Designing a minibinder against ribosomal protein bS6

The target is bS6, a protein of the small ribosomal subunit, from an unclassified member of the Chloroflexota. The binding site spreads across its strands and adjoining loops, mixing nonpolar, aromatic and charged side chains.

Target sequence: MRDYEMMYILSPELGDENYPASVERINSLITRLGGELGEINQTSPWGKRRLAYPIGKFNDGYYVVTTLKLDPGQTGELERSLRLNEEVLRHLLVSQEKD

Starting binder, 94 residues: MSRLRMRTAFTAEFEGVSYDVFVYRDERSGRDRLIIDSPFALTYVSAPGGRAIEDVSVDELRSGEVKSSESKRLSRETLEFIHDEALRRLRAAQ

Backbone model:
């Protein structure tokens, strides 16, 4: 298991009421892959923000930053699942450097 | 919020490209980090050695941990512009 940080941007079409459920589905994917969730930052100063440039037709997005532990062998499946998820506009998974 | 603390967030334009920039501190490691969102990639930059971005040069940022969602990386000139703008914003907030 290795430490990761992941940032992702969810579609504004979800709306304030429904985007937490999308975050929970992503959390469940991580745990299904044997991962361990850390801190999930989905509210201010993260959360819904105006984009500096549109992604497709969207001018807003929900920014979420999550820390997690995951087997490096599972990162490919996590990233593939996020690429296929139409609710996820962007994602970036970063291995954390040990100090 | 305990672990990841936002220091500043801003938009900026350089050479016709618009960027969303987030500067935050990982309180566990003491490191400042940048997430740079652009039309072509998300880029992650971590200030080395537990230092604030005010205390590192652009070259130190480039030599540190840099990750992008695409193979194309930010140019030195672009990162320098973003670094300078972040410093300007952080100073203005004092």
């Amino acid at each position: 298991m290795r430490d990761y940080e992941m940032m992702y941007i969810l579609s504004p079409e979800l709306g304030d009421e429904n985007y937490p459920a999308s975050v929970e589905r992503i959390n469940s994917l991580i745990t299904r892959l044997g991962g361990e969730l850390g801190e999930i930052n989905q509210t201010s100063p993260w959360g819904k923000r105006r984009l500096a440039y549109p992604i497709g037709k969207f001018n807003d997005g929900y920014y979420v930053v999550t820390t997690l532990k995951l087997d490096p062998g599972q990162t490919g499946e996590l990233e593939r699942s996020l690429r296929l998820n139409e609710e996820v506009l962007r994602h970036l998974l970063v291995s954390q450097e040990k100090d | 919020m305990s672990r990841l603390r936002m220091r500043t967030a801003f938009t900026a334009e350089f050479e016709g490209v618009s960027y969303d920039v987030f500067v935050y501190r990982d309180e566990r490691s003491g490191r400042d980090r940048l997430i740079i969102d652009s039309p072509f990639a998300l880029t992650y930059v971590s200030a080395p050695g537990g230092r604030a971005i005010e205390d590192v040069s652009v070259d130190e940022l480039r030599s540190g941990e840099v990750k992008s969602s695409e193979s194309k990386r930010l140019s030195r000139e672009t990162l320098e512009f973003i670094h300078d703008e972040a410093l300007r914003r952080l100073r203005a907030a004092q």

Every effect here comes from comparing computer-modelled interfaces, so neither the structures nor the outcomes are measurements. Each round mutates the template, meaning the best binder so far, and is judged against it.

1. What does P39R do to the starting binder? Prediction: affinity is much lower. Binder P39, in a loop, rests against target Y53 while its backbone hydrogen-bonds to target R90. With arginine, no reliable bound arrangement emerges. Proline's rigid ring may hold the loop in shape for both contacts.

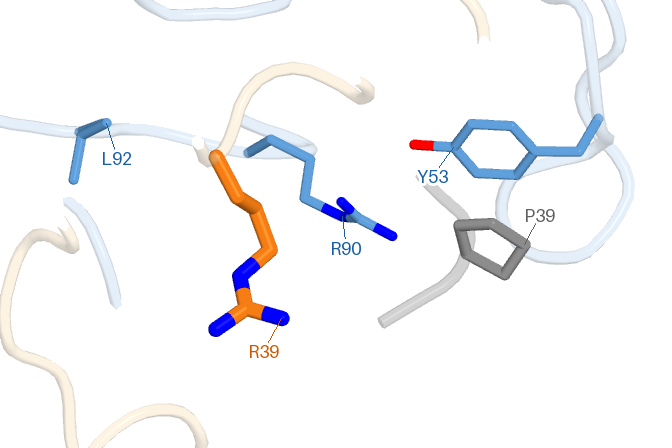
P39R overlaid on the template's pose near target Y53, R90 and L92, with the old side chain gray, the new one orange and target residues blue. Each close-up shows one of several predicted models, with close polar atoms joined by dashes; the text counts only contacts that most of the models share.

2. How does D20L + K67N fare? Prediction: affinity is higher, and this becomes the template. On binder strand 2, D20 touches target A52 and hydrogen-bonds to its backbone, whereas leucine lies against target Y63. Binder loop position 67 only grazes target L92, before and after. Nonpolar packing may suit position 20 better than a charge, though neither mutation is tested alone.

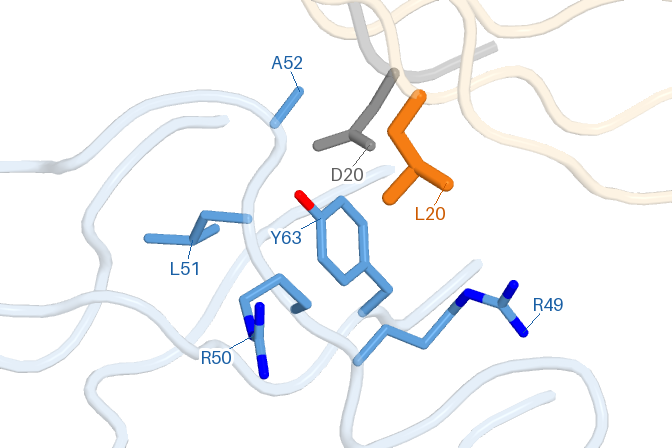
D20L beside target R49, A52 and Y63.

3. What follows from F22W + Y44K? Prediction: far lower affinity. On strand 2, tryptophan keeps phenylalanine's contacts with target M7, W46, R49 and Y63 and adds a hydrogen bond to the backbone of target P45. On strand 4, lysine stays against target V94 but trades tyrosine's hydrogen bond to target Q96 for a salt bridge to target E5. These plausible contacts leave the drop unexplained.

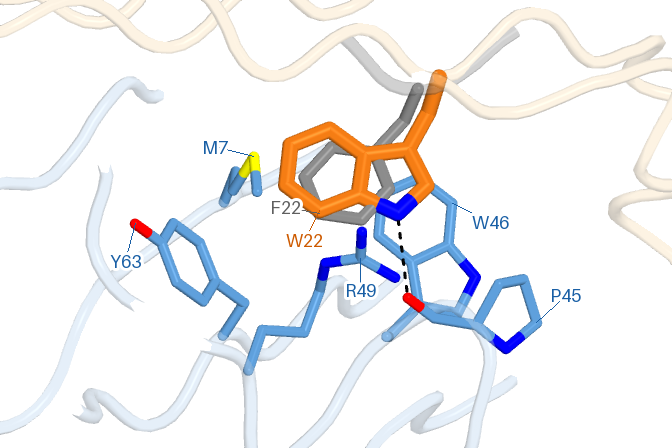
F22W among target M7, P45, W46, R49 and Y63.

4. What is the effect of Y24R + R31Q? Prediction: affinity ends up much lower. Binder Y24, on strand 2, lies against target E5 and W46 and hydrogen-bonds to that glutamate. Arginine keeps the tryptophan contact and forms a salt bridge instead. On strand 3, R31Q loses a salt bridge to target E97, and the binder's N-terminus also rearranges. Losing the ring, the bridge or both may be responsible.

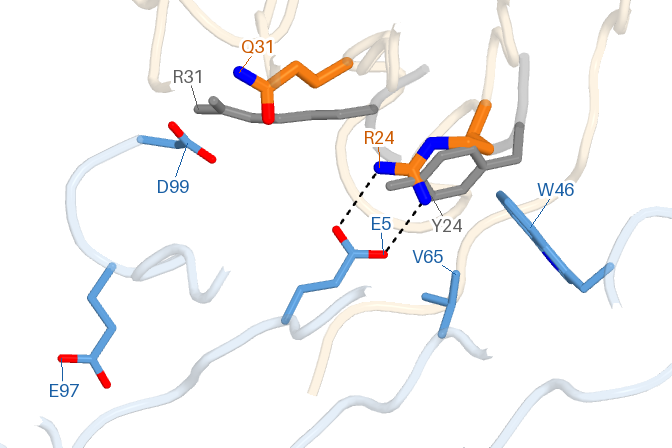
Y24R + R31Q with target E5, W46, E97 and D99.

5. How does S38V compare with the template? Prediction: its affinity is far lower. Binder S38, on strand 3, hydrogen-bonds through its backbone to target Y53 and R90. The valine variant cannot be placed with confidence, perhaps because a branched side chain disturbs that backbone geometry.

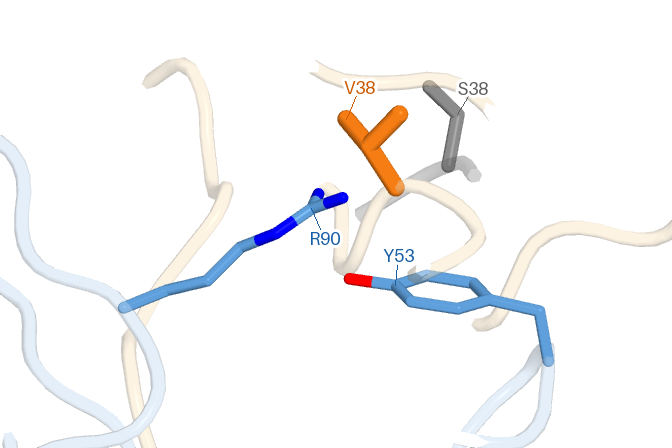
S38V overlaid on the template's pose near target Y53 and R90.

6. What happens with S68T? Prediction: affinity is essentially unchanged, so serine stays. This loop residue packs against target L92, while threonine only brushes target H91 and L92. Binder A41 and L42 gain contacts with target R90 and M7, respectively, without evident net benefit.

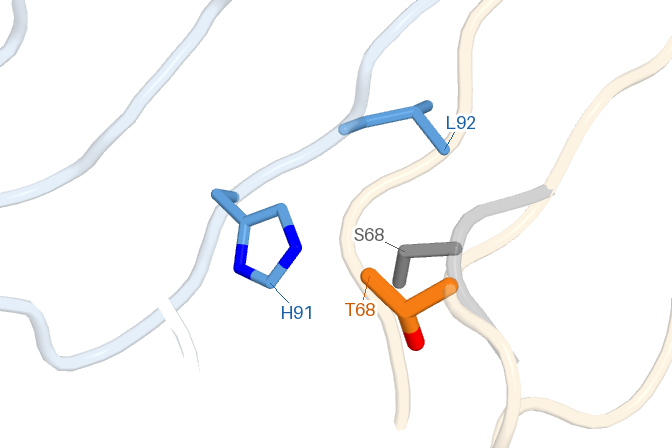
S68T beside target H91 and L92.

7. Where does Y19L + D26N lead? Prediction: to lower affinity. Both sit on strand 2, where position 19 hardly reaches target A52 either way. Asparagine removes a negative charge near target E5 and hydrogen-bonds to target E5 and Q96. That looks favorable, but lost contacts, including binder D37 with target Y63 and binder Y44 with target Q96, may outweigh it.

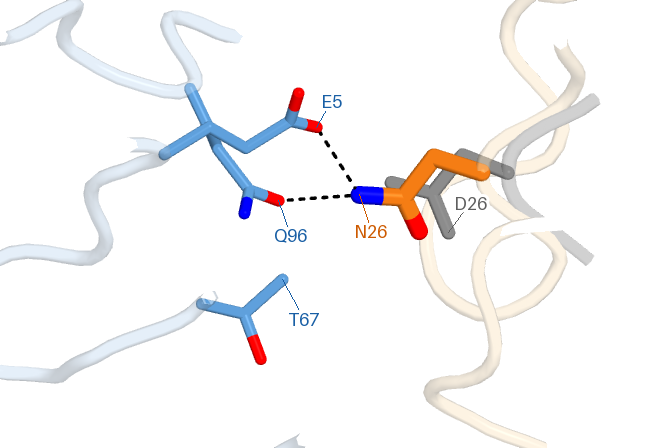
D26N near target E5, T67 and Q96.

8. What does I35Q do? Prediction: affinity is much lower. Binder I35, on strand 3, sits against target M7, and glutamine leaves no dependable model of the complex. A polar amide is probably costly to bury against methionine.

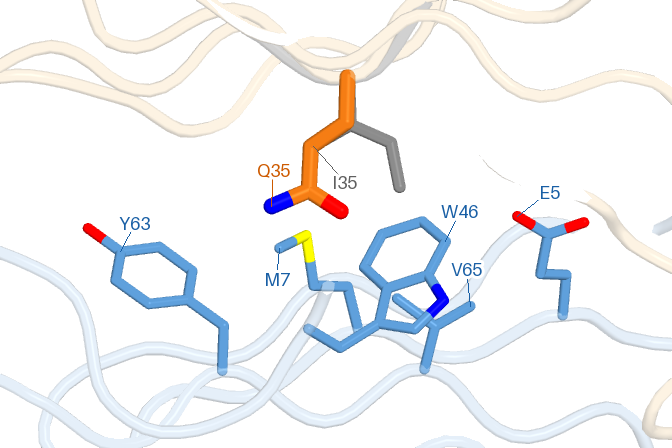
I35Q overlaid on the template's pose near target M7, W46 and V65.

9. How does the template respond to R3K + F22P? Prediction: with far lower affinity. Binder R3, in a loop, contacts target E39 and T67, while binder F22 nestles among target M7, W46, R49 and Y63. The variant finds no convincing placement. Proline removes an aromatic ring and a backbone hydrogen-bond donor from strand 2, making it the likelier cause, though the pair cannot prove that.

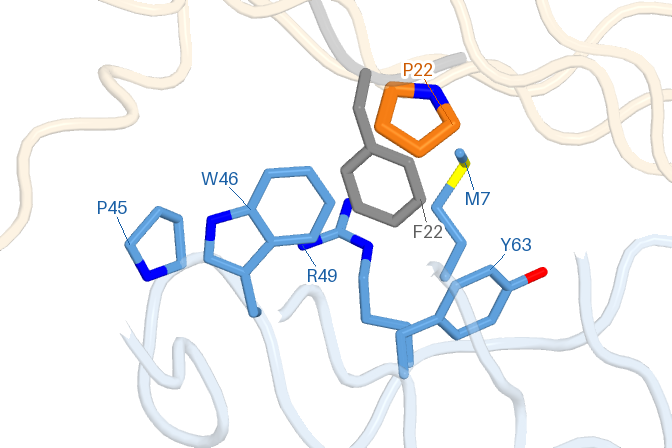
F22P among target M7, W46, R49 and Y63.

10. What comes of D37Q + L42Y? Prediction: affinity falls much lower. On strand 3, glutamine still meets target Y53 and Y63 but lacks aspartate's salt bridge to target R90. On strand 4, tyrosine keeps leucine's contacts with target R90, H91 and L92 and extends to target M7 and I9. Binder S38 and P39 also lose their backbone bonds to target R90, suggesting that extra packing cannot replace this polar network.

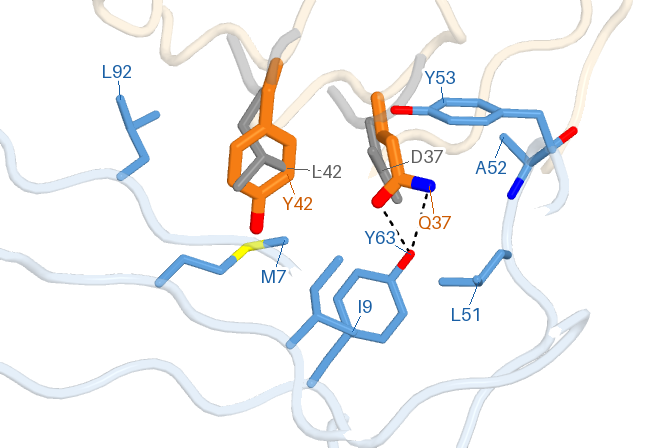
D37Q + L42Y with target M7, I9, Y53, Y63 and L92.

11. How does R28D fare? Prediction: lower affinity than the template's. Binder R28, in a loop, forms a salt bridge with target D3 and touches target D99, although it lies near the like-charged target K69. Aspartate makes no lasting contact, and binder S2 and R3 release target E39. The acidic neighbors may repel it.

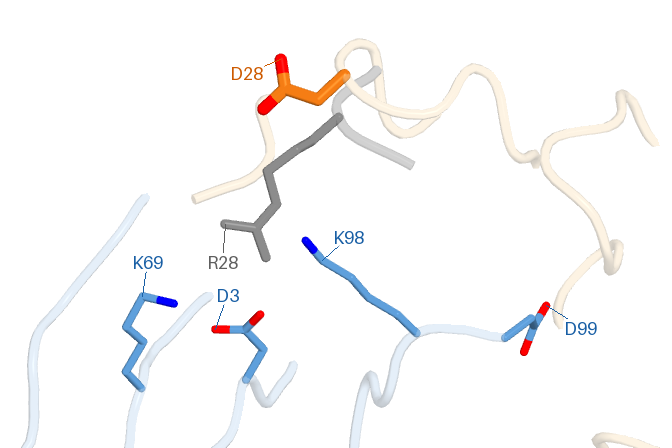
R28D near target D3, K69 and D99.

12. What is the effect of D26F + Y44F? Prediction: affinity is far lower. Binder F26 replaces a charge near target E5 with packing against target Q96. Binder F44 spreads over target E5, M7, L92 and V94 but lacks the hydroxyl to bond with target Q96. N-terminal bonds to target E39 disappear too. This partly polar patch may need hydrogen-bonding partners.

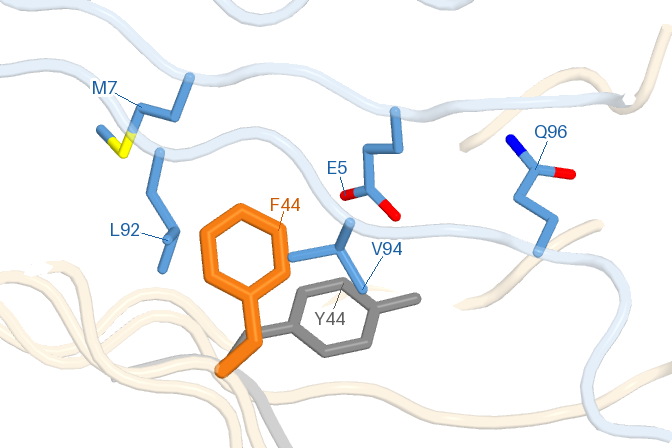
Y44F among target E5, M7, L92, V94 and Q96.

13. What happens with A9F? Prediction: affinity stays about level, and alanine is kept. On strand 1, alanine scarcely reaches target R49, whereas phenylalanine lies against target P45 and R49. Added contact need not bring a predicted gain.

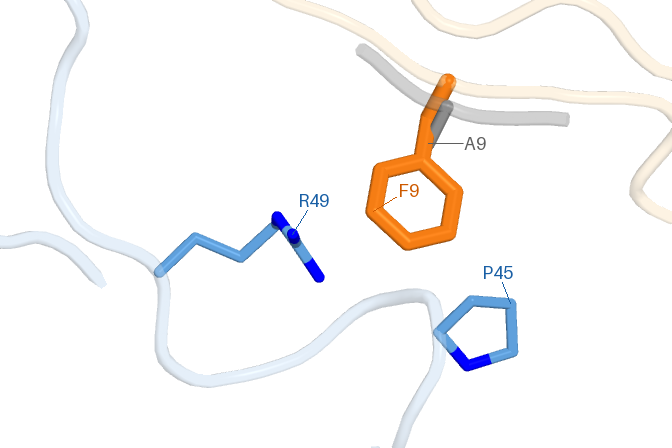
A9F beside target P45 and R49.

14. What follows from S2P + R33K? Prediction: higher affinity, so both mutations join the template. In the N-terminal loop, proline gives up serine's hydrogen bond to target E39. On strand 3, lysine preserves arginine's salt bridge to target E5 and hydrogen bond to target Q96. Binder Y44 loses its bond to target Q96, but binder R31 and R62 gain salt bridges to target D99 and E97, respectively. These may explain the gain, which cannot be assigned to either mutation.

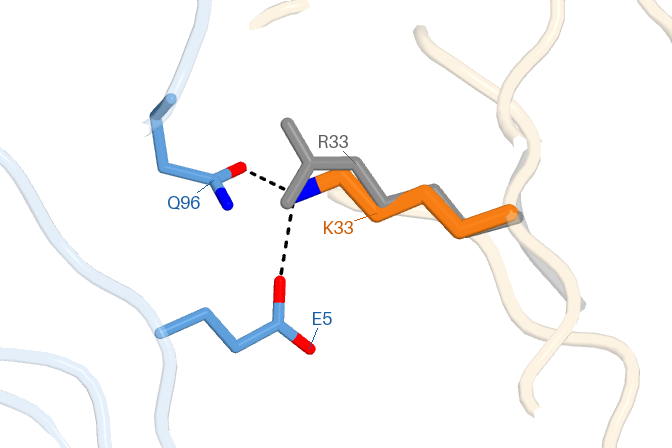
R33K with target E5 and Q96.

15. What does P39R do in this template? Prediction: affinity is again much lower. Without the loop proline that meets target Y53 and R90, the binder has no trustworthy placement. The intervening mutations do not compensate.

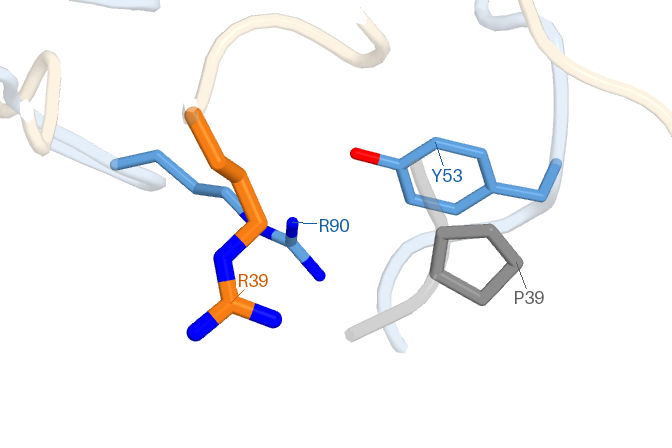
P39R overlaid on the template's pose near target Y53 and R90.

16. How does D26H + L42S compare? Prediction: its affinity is far lower. On strand 2, where aspartate now only skims target Q96, histidine packs against it and hydrogen-bonds to target E5. On strand 4, serine bonds to target R90 and touches target L92 but loses leucine's packing against target R90 and H91. Reduced nonpolar coverage is a plausible cause, though binder R3 and F22 also lose contacts.

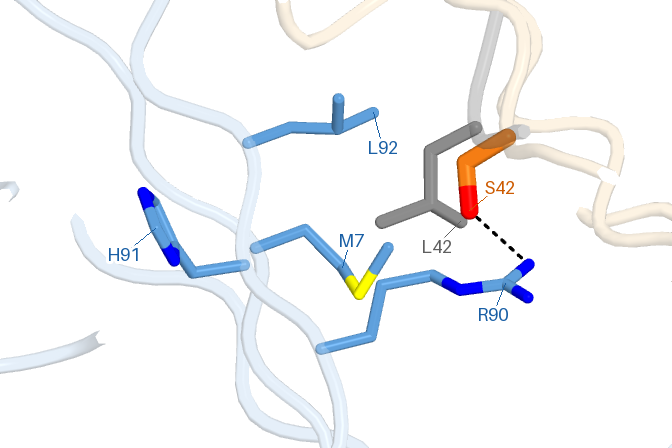
L42S near target M7, R90, H91 and L92.

17. What comes of I35L? Prediction: affinity is higher, and leucine is kept. On strand 3, isoleucine touches target M7 and L92, while leucine retains only the methionine. Binder Y44 gains contact with target M7 as binder F22 loses it. Taken with I35Q, this suggests a nonpolar site where side-chain shape tunes the fit.

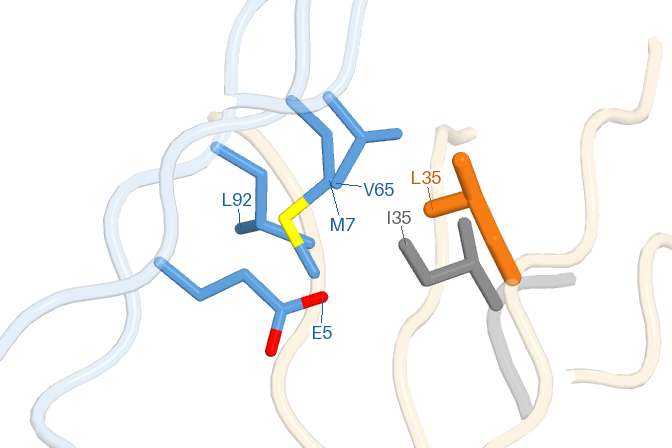
I35L among target E5, M7, V65 and L92.

The best design carries S2P + D20L + R33K + I35L + K67N, and its predicted affinity is far higher than the starting binder's.

Final sequence: MPRLRMRTAFTAEFEGVSYLVFVYRDERSGRDKLLIDSPFALTYVSAPGGRAIEDVSVDELRSGEVNSSESKRLSRETLEFIHDEALRRLRAAQ

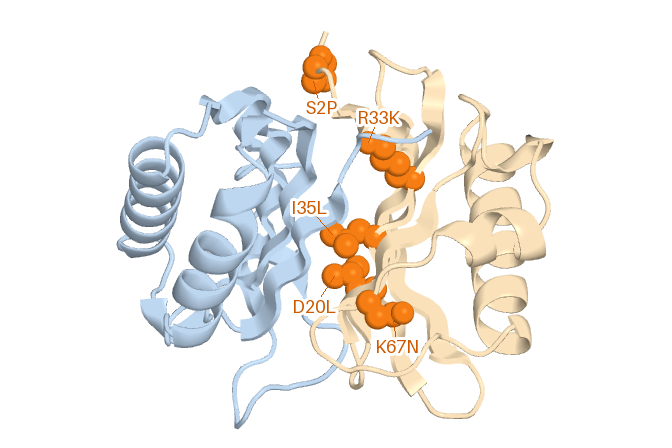
The final complex, with the target pale blue, the binder pale orange and side chains that differ from the start as orange spheres.

The predictions favor a binder sheet with a nonpolar center: leucine at 35 against target M7 and, on the evidence of paired mutations, leucine at 20 against target Y63, phenylalanine at 22 against target W46, and leucine at 42 across target R90, H91 and L92. They also favor serine at 38 and proline at 39, whose backbones hold target R90, probably aided by aspartate at 37.

Around that center, the favored binder keeps tyrosines at 24 and 44 and offers positive side chains at 28, 31 and 33 toward the target's acidic residues. The predictions argue against glutamine at 35, aspartate at 28, disturbing positions 37 to 39, or adding bulk simply to make more contacts.